# Tuning a minibinder against ferrous iron transport protein A

The starting design is a 77-residue minibinder that lays its first strand alongside a strand of its target, ferrous iron transport protein A from Clostridium.

Starting design: GKPKEREWVKIIYIFDSKDDVDEAFEDALNFVKNWAKNKGKTILKMSVTLTPYKEYFKSPDVDDYDLFVFDVLVEDQ

Target: MKLHEAELLSTVKVIDIKAQGELRRRFFDLGIIEGTDIKVLYGGPFGDPRAYLIRGTVIAIREEECEEIEVI

Here is the predicted structure of the unmutated complex.
């Protein structure tokens, strides 16, 4: 499934990063790589961006970016 | 009441450098406040740093983004 499809408060694991170019680089910088555990937190005031706990840091990630991250 | 635990939380909010920085900050601050509300936390202290993405992550090829790095001291409500 895509990251934005994951249920709130669940923990998912990254299995593939479809993003290319600069977006792919930004995911790697944030520690988002195959095998990374991501805890899905509460969404923003309008549901987007959503908060994710990744390696001890809360990261705001927009839905259109989450579409490029496949998780289980 | 119960003993309240306090913790420092780091929050990163990335935005396009072409965006109006005052609007981006308002959006980022609202994101942090909403996160705290949904977690049942009271914000006791907050610091924020505006920095170029490439400087923060040491990624010289990423020129078009900036970030607010929030360090937030929170406690349970």

Binder residues K10 and I12 form backbone hydrogen bonds with target V58 and A60. On one side of this pairing, the binder's first helix sets F31 against target P49, R50, A51 and A60, and reaches target Y42. On the other, its second helix, a loop and its third strand meet target E22, R26, D29 and L30, all helical residues.

All structures and binding outcomes here are predictions from a modeled interface, not measurements. Each candidate is made from the best design so far, the current lead, and residues are the binder's unless marked as the target's.

## F to W at position 31, V to N at position 62

What comes of a larger ring in the first helix and a polar loop residue? Predicted affinity decreases sharply, and no reliable bound arrangement emerges. F31 may sit too snugly against the target to allow tryptophan, but replacing V62, which rests on target E22 and R26, could also contribute.

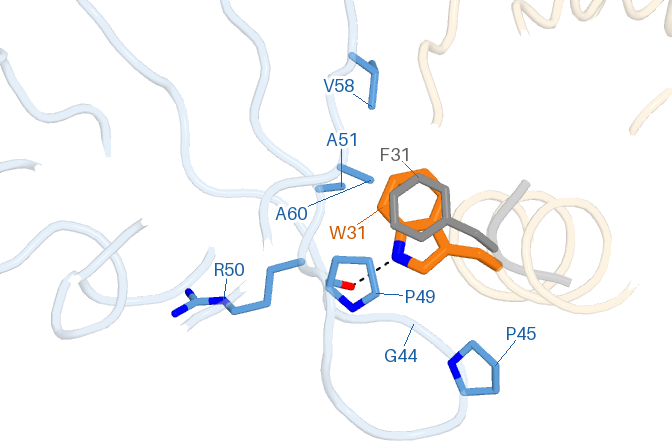
F to W at position 31, with the old side chain gray, the new one orange and target residues, including P49, R50 and A51, blue. In every panel, a dashed line is a polar contact in that particular model; the text follows the consensus of the predictions, so the two can differ.

## N to H at position 38, Y to M at position 65

How do histidine in the first helix and methionine in the third strand fare? They are predicted to be harmless, and the starting design stays. H38 still touches target Y42, without the earlier backbone hydrogen bond. M65 keeps target R26 but loses E22, so these edges of the interface seem to tolerate some loosening.

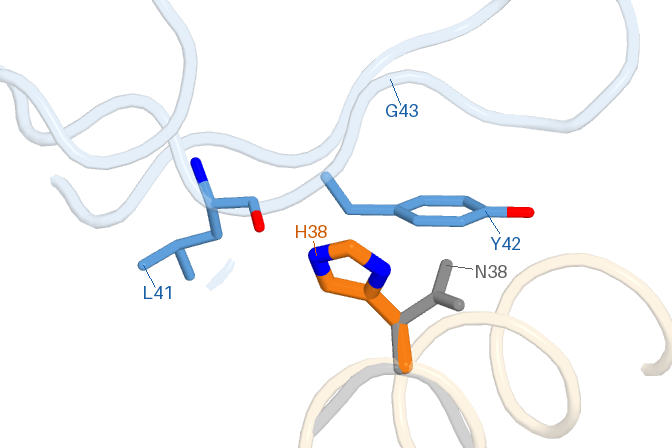
N to H at position 38, with target L41, Y42 and G43.

## D to E at position 61

Does a longer acid in the loop matter? Predicted affinity is about the same, so the mutation is left out. D61 only brushes target E22 and R25, whereas E61 forms a salt bridge with that arginine. Exposed charge pairs compete with water, which may explain the lack of gain.

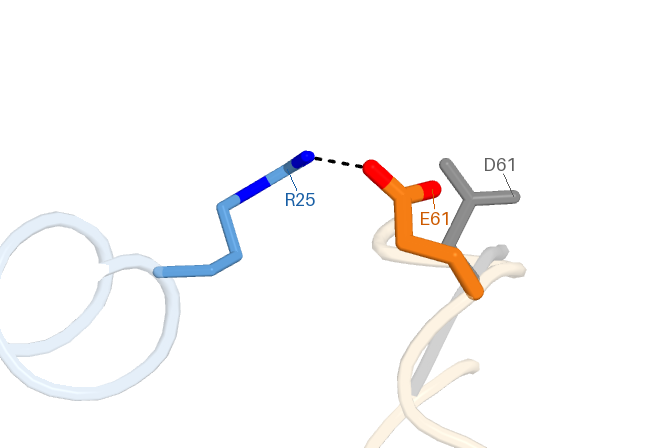
D to E at position 61, with target R25.

## N to L at position 38, S to Y at position 59

What if two small polar residues become more hydrophobic? This is a much poorer predicted binder, with no dependable placement on the target. S59 had hydrogen-bonded to target D29, a job tyrosine may be too long for, though the change beside target Y42 at position 38 could share the blame.

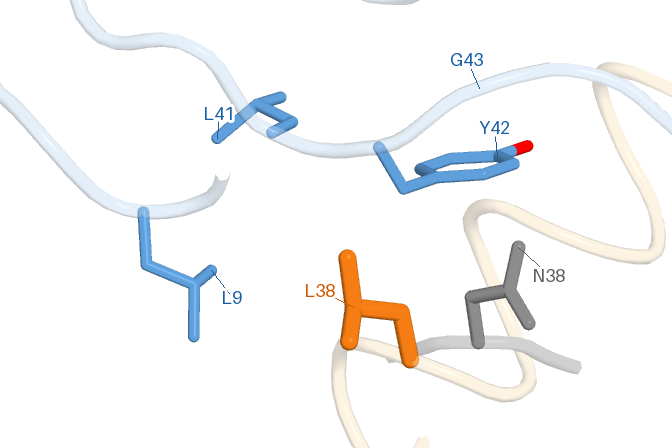
N to L at position 38, with target L9, L41 and Y42.

## K to Q at position 39, Y to W at position 65

What follows from removing a helix charge and enlarging a strand's ring? Predicted affinity increases greatly, and this candidate becomes the current lead. W65 lies against target E22 and R26 as tyrosine did, and I14 now also reaches that arginine. Q39 leaves target Y42 and only grazes target L41. The broader ring plausibly covers the long charged side chains better, but neither mutation is tested alone.

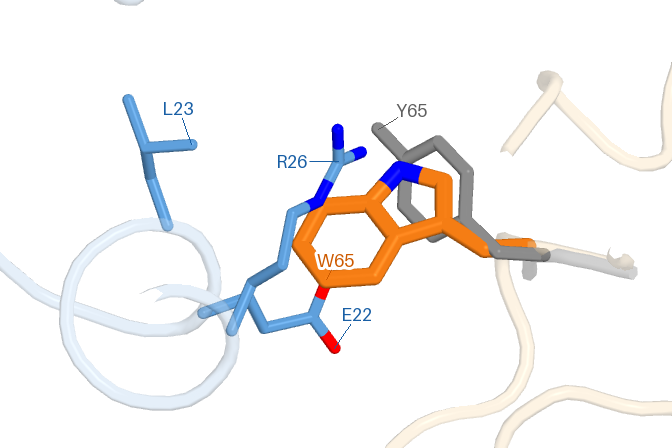
Y to W at position 65, with target E22, L23 and R26.

## K to W at position 10, V to E at position 62

How does tryptophan on the pairing strand do alongside another loop acid? The pair is expected to reduce affinity severely, and the complex cannot be modeled with confidence. K10 had leaned on target T57, where a bulky ring may fit poorly. E62 might also be repelled by target E22.

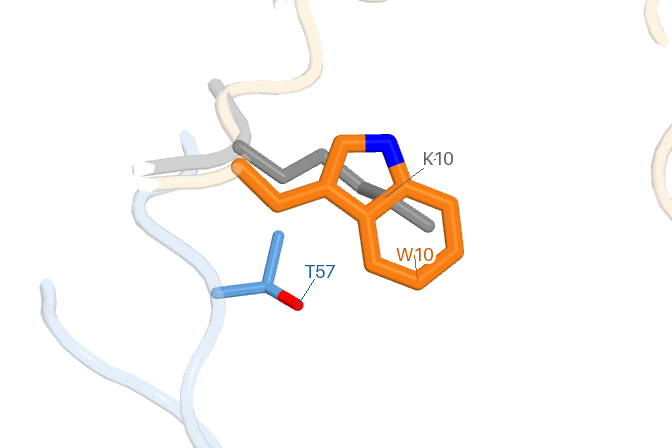
K to W at position 10, with target T57.

## Y to P at position 13, N to K at position 34

What about proline in the first strand and lysine in the first helix? Together they are predicted to be very harmful, leaving the binding geometry uncertain. Y13 had touched target A60 and hydrogen-bonded to target R62, while N34 only skimmed the surface. Proline removes the aromatic ring and may distort the pairing strand, making it the likelier cause.

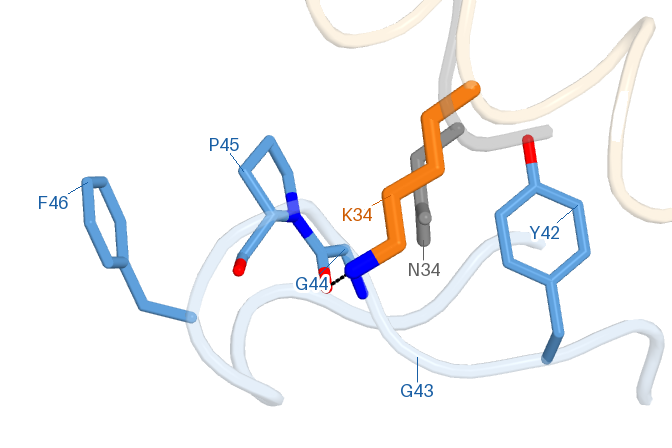
N to K at position 34, with target G43, G44 and P45.

## K to Y at position 10, Y to R at position 13

Can the first strand's ring and positive charge trade places? Predicted affinity falls steeply, and no convincing complex forms. Arginine at position 13 would bring a like charge toward target R62, while tyrosine might crowd target T57. Both explanations remain guesses.

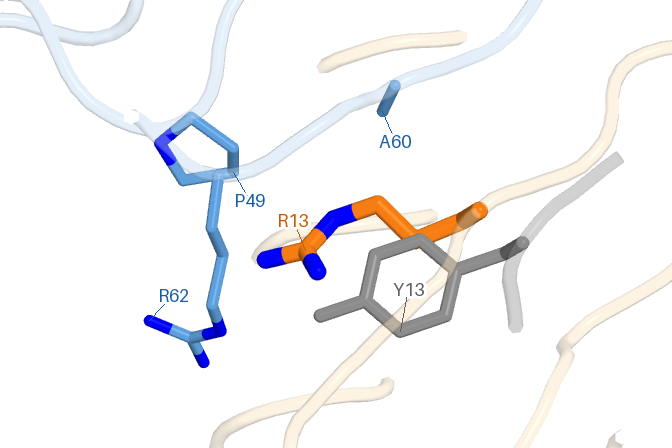
Y to R at position 13, with target P49, A60 and R62.

## W to L at position 35

What does a smaller hydrophobic residue do in the first helix? It is predicted to be helpful and joins the current lead. W35 rested on target V58, whereas L35 settles against target L41 and A51. This mutation comes alone, so the credit is its own. Leucine probably fits this nonpolar patch better than a broad, rigid ring.

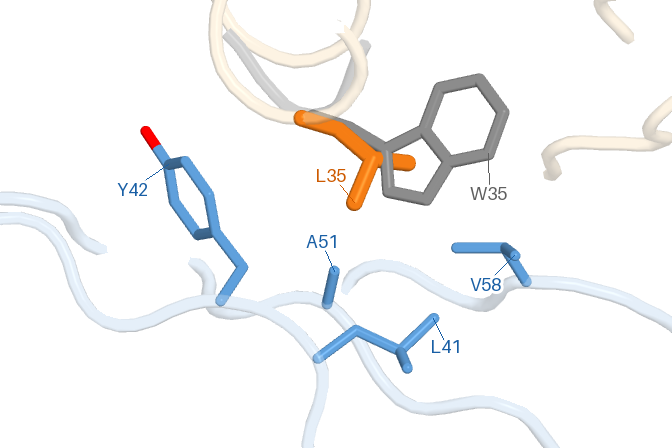
W to L at position 35, with target L41, A51 and V58.

## K to M at position 10, F to M at position 57

Does methionine suit both the first strand and the second helix? This candidate is a poorer predicted binder and is dropped. M10 keeps its contacts with target T57 and V58, and M57 still meets target D29 and L30. The contacts do not explain the decline, although a flexible chain may cover that surface less well than phenylalanine.

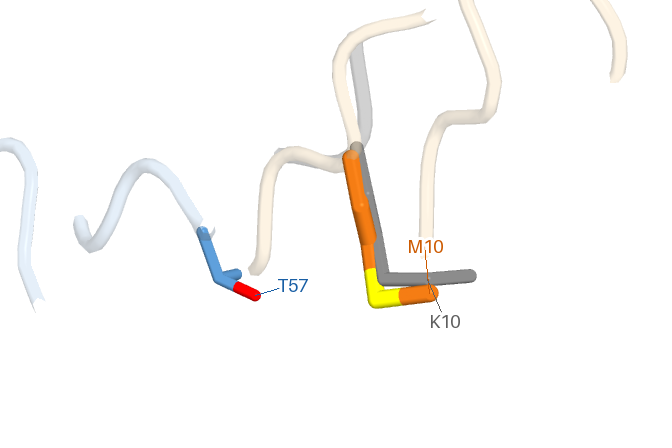
K to M at position 10, with target T57.

## N to L at position 34, L to A at position 35

What happens when leucine moves back one position, leaving alanine behind? Predicted affinity drops by a wide margin. L34 lacks the steady contact N34 now makes with target Y42. A35 scarcely reaches target Y42 and A51, so the patch that leucine occupied is probably underfilled.

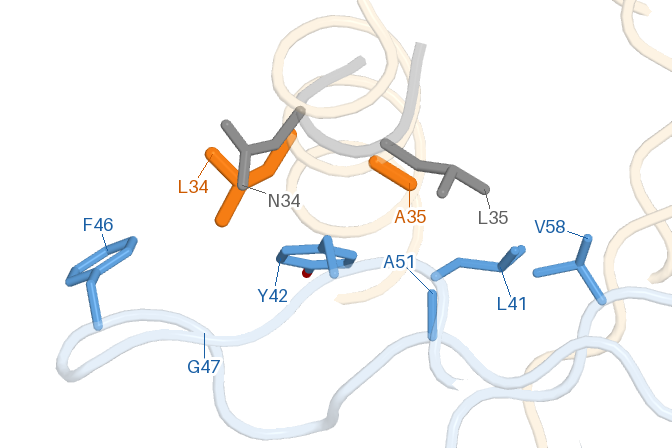
N to L at position 34 and L to A at position 35, with target L41, Y42 and A51.

## L to W at position 35, W to I at position 65

Suppose tryptophan returns to the helix and leaves the third strand: what then? The combination is expected to reduce affinity greatly. W35 goes back to target V58, reversing an earlier gain. I65 loses target R26 and hardly meets target E22, and I14 also loses the arginine. Both mutations probably contribute.

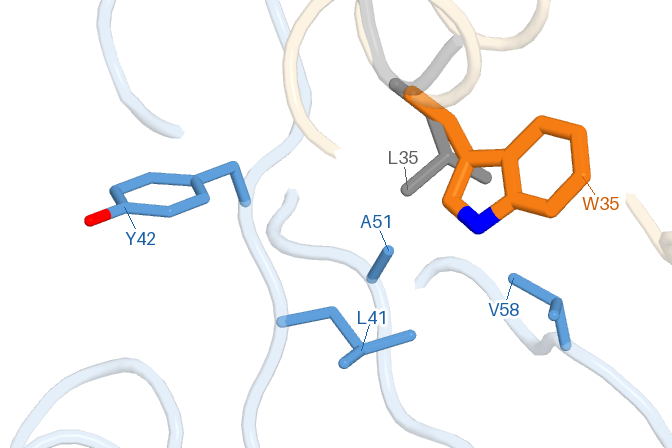
L to W at position 35, with target L41, A51 and V58.

## I to T at position 12, N to I at position 34

How do a more polar strand and a more hydrophobic helix combine? They make a far poorer predicted binder, whose position on the target is unresolved. I12 had been central to the strand pairing, its side chain against target T57 and I59. Threonine may be too small and polar there, though I34 cannot be cleared.

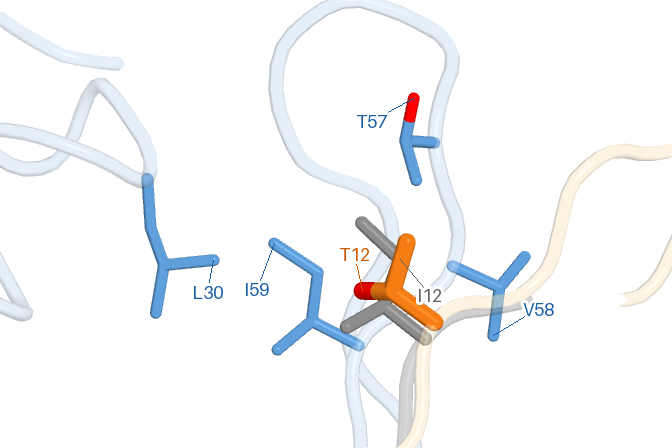
I to T at position 12, with target L30, T57 and I59.

## N to F at position 38, V to I at position 62

What do larger nonpolar residues in the first helix and the loop bring? They are expected to enhance affinity, and both enter the current lead. F38 keeps target Y42 and adds target L8. I62 sits against target E22 and R25, which valine only grazed, and D61 gains a salt bridge to that arginine. Fuller coverage at either edge could explain the gain.

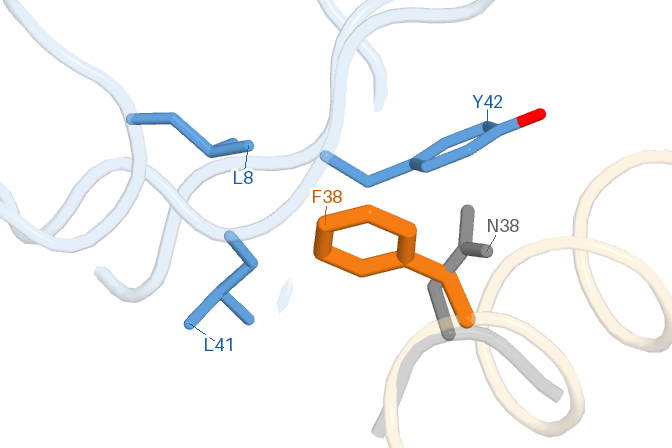
N to F at position 38, with target L8, L41 and Y42.

## D to S at position 66

Does removing an acid from the third strand register? Predicted affinity is essentially unchanged, and the current lead stands. Neither aspartate nor serine makes lasting contact with the target, which probably explains the indifference.

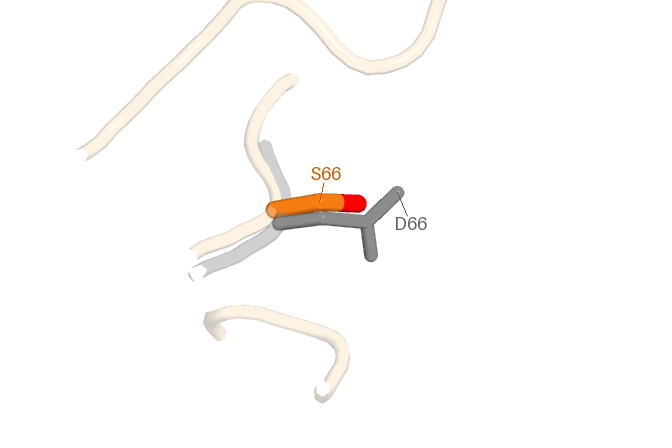
D to S at position 66, with no target residue close enough to draw.

## K to G at position 18, N to G at position 34

What is the effect of glycine in both a loop and the first helix? The pair is predicted to be harmless, but is not adopted. Position 18 has no steady target contact either way. G34 largely gives up target Y42, and F38 shifts from target L8 to L41. N34 thus seems dispensable, hinting that its earlier replacements suffered from their companion mutations or their own bulk.

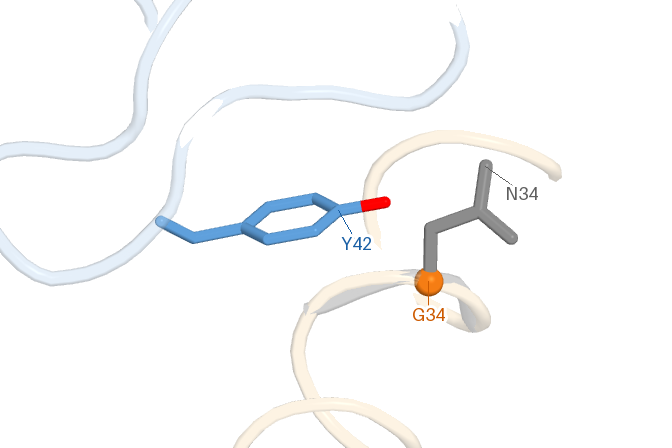
N to G at position 34, with target Y42.

## K to R at position 10

Does it matter which basic residue sits on the pairing strand? Predicted affinity holds level, so lysine stays. R10 preserves the contact with target T57 and the backbone bond to target V58, as a similarly long, flexible residue might. Elsewhere, I62 gains target R26 while F38 loses target L8.

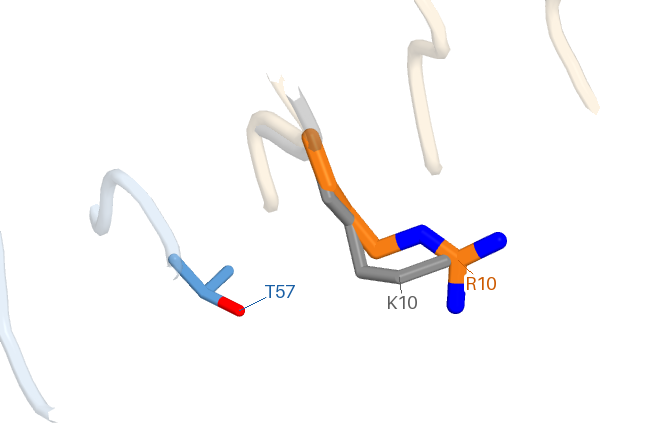
K to R at position 10, with target T57.

## V to Y at position 9, Y to E at position 53

What if the first strand gains a ring while the second helix trades one for an acid? This is predicted to be strongly harmful. E53 forms a salt bridge with target R26 but gives up tyrosine's packing and hydrogen bond with target D29, whose charge may repel it. I14 also loses target L30. Position 9 has little contact before or after, so position 53 is the likelier cause.

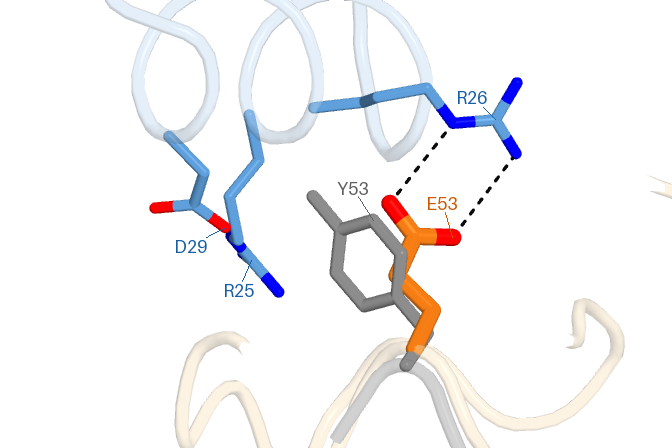
Y to E at position 53, with target R25, R26 and D29.

## K to R at position 10, D to E at position 61

Do two charge-preserving mutations behave differently together? They are predicted to be neutral, and the current lead is retained. R10 holds target T57 and V58 as lysine does, and E61 repeats the salt bridge D61 already makes with target R25. An added contact between I62 and target R26 brings no evident benefit.

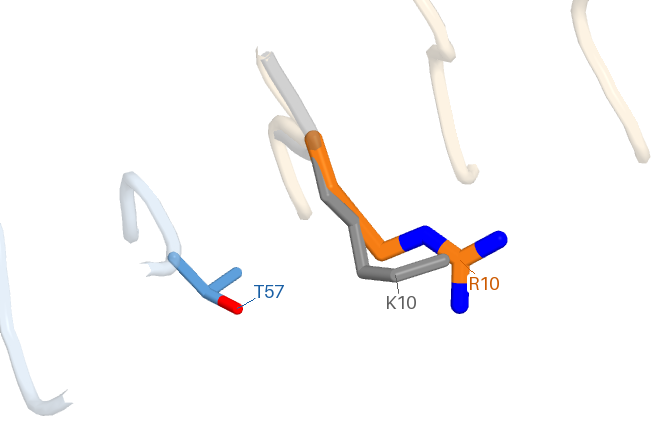
K to R at position 10, beside target T57.

## The resulting design

The best design overall is a far better predicted binder than the start, with a confidently modeled interface. It carries W to L at position 35, N to F at position 38, K to Q at position 39, V to I at position 62 and Y to W at position 65.

Final design: GKPKEREWVKIIYIFDSKDDVDEAFEDALNFVKNLAKFQGKTILKMSVTLTPYKEYFKSPDIDDWDLFVFDVLVEDQ

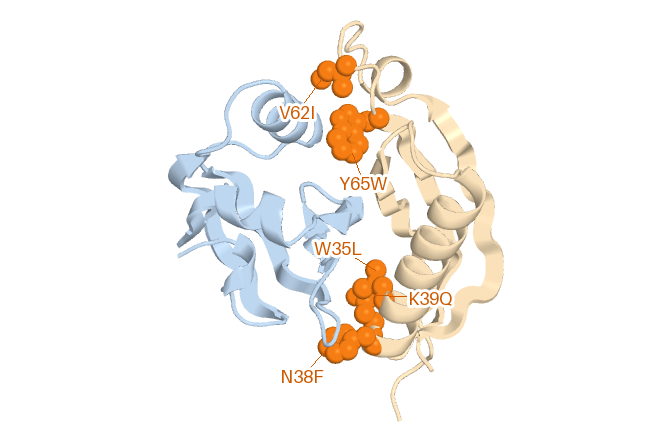
The whole final complex, with the target pale blue, the binder pale orange and side chains that differ from the start as orange spheres.

## What this target wants from a binder

At the center, the predictions favor an intact strand paired with target V58 and A60. It carries lysine or arginine at position 10, isoleucines at 11, 12 and 14, and tyrosine at 13.

Toward target Y42 and A51, they favor nonpolar side chains of the right size: F31, L35 and F38. Leucine over tryptophan at position 35 is the only gain traced to a single mutation.

Along the target's helical face, they favor aromatic cover, with Y53, F57 and W65 spread across target R26, D29 and L30. The small, polar S59 hydrogen-bonds to target D29, and I62 rests on target E22 and R25.

The predictions argue against rings at position 10, a polar residue at 12, proline or arginine at 13, extra bulk at 31 or 59, alanine at 35, an acid at 53 or 62, and isoleucine at 65. Each warning comes from paired mutations and is therefore tentative. Overall, well-fitted packing around the paired strand appears to do more for predicted affinity than an added salt bridge.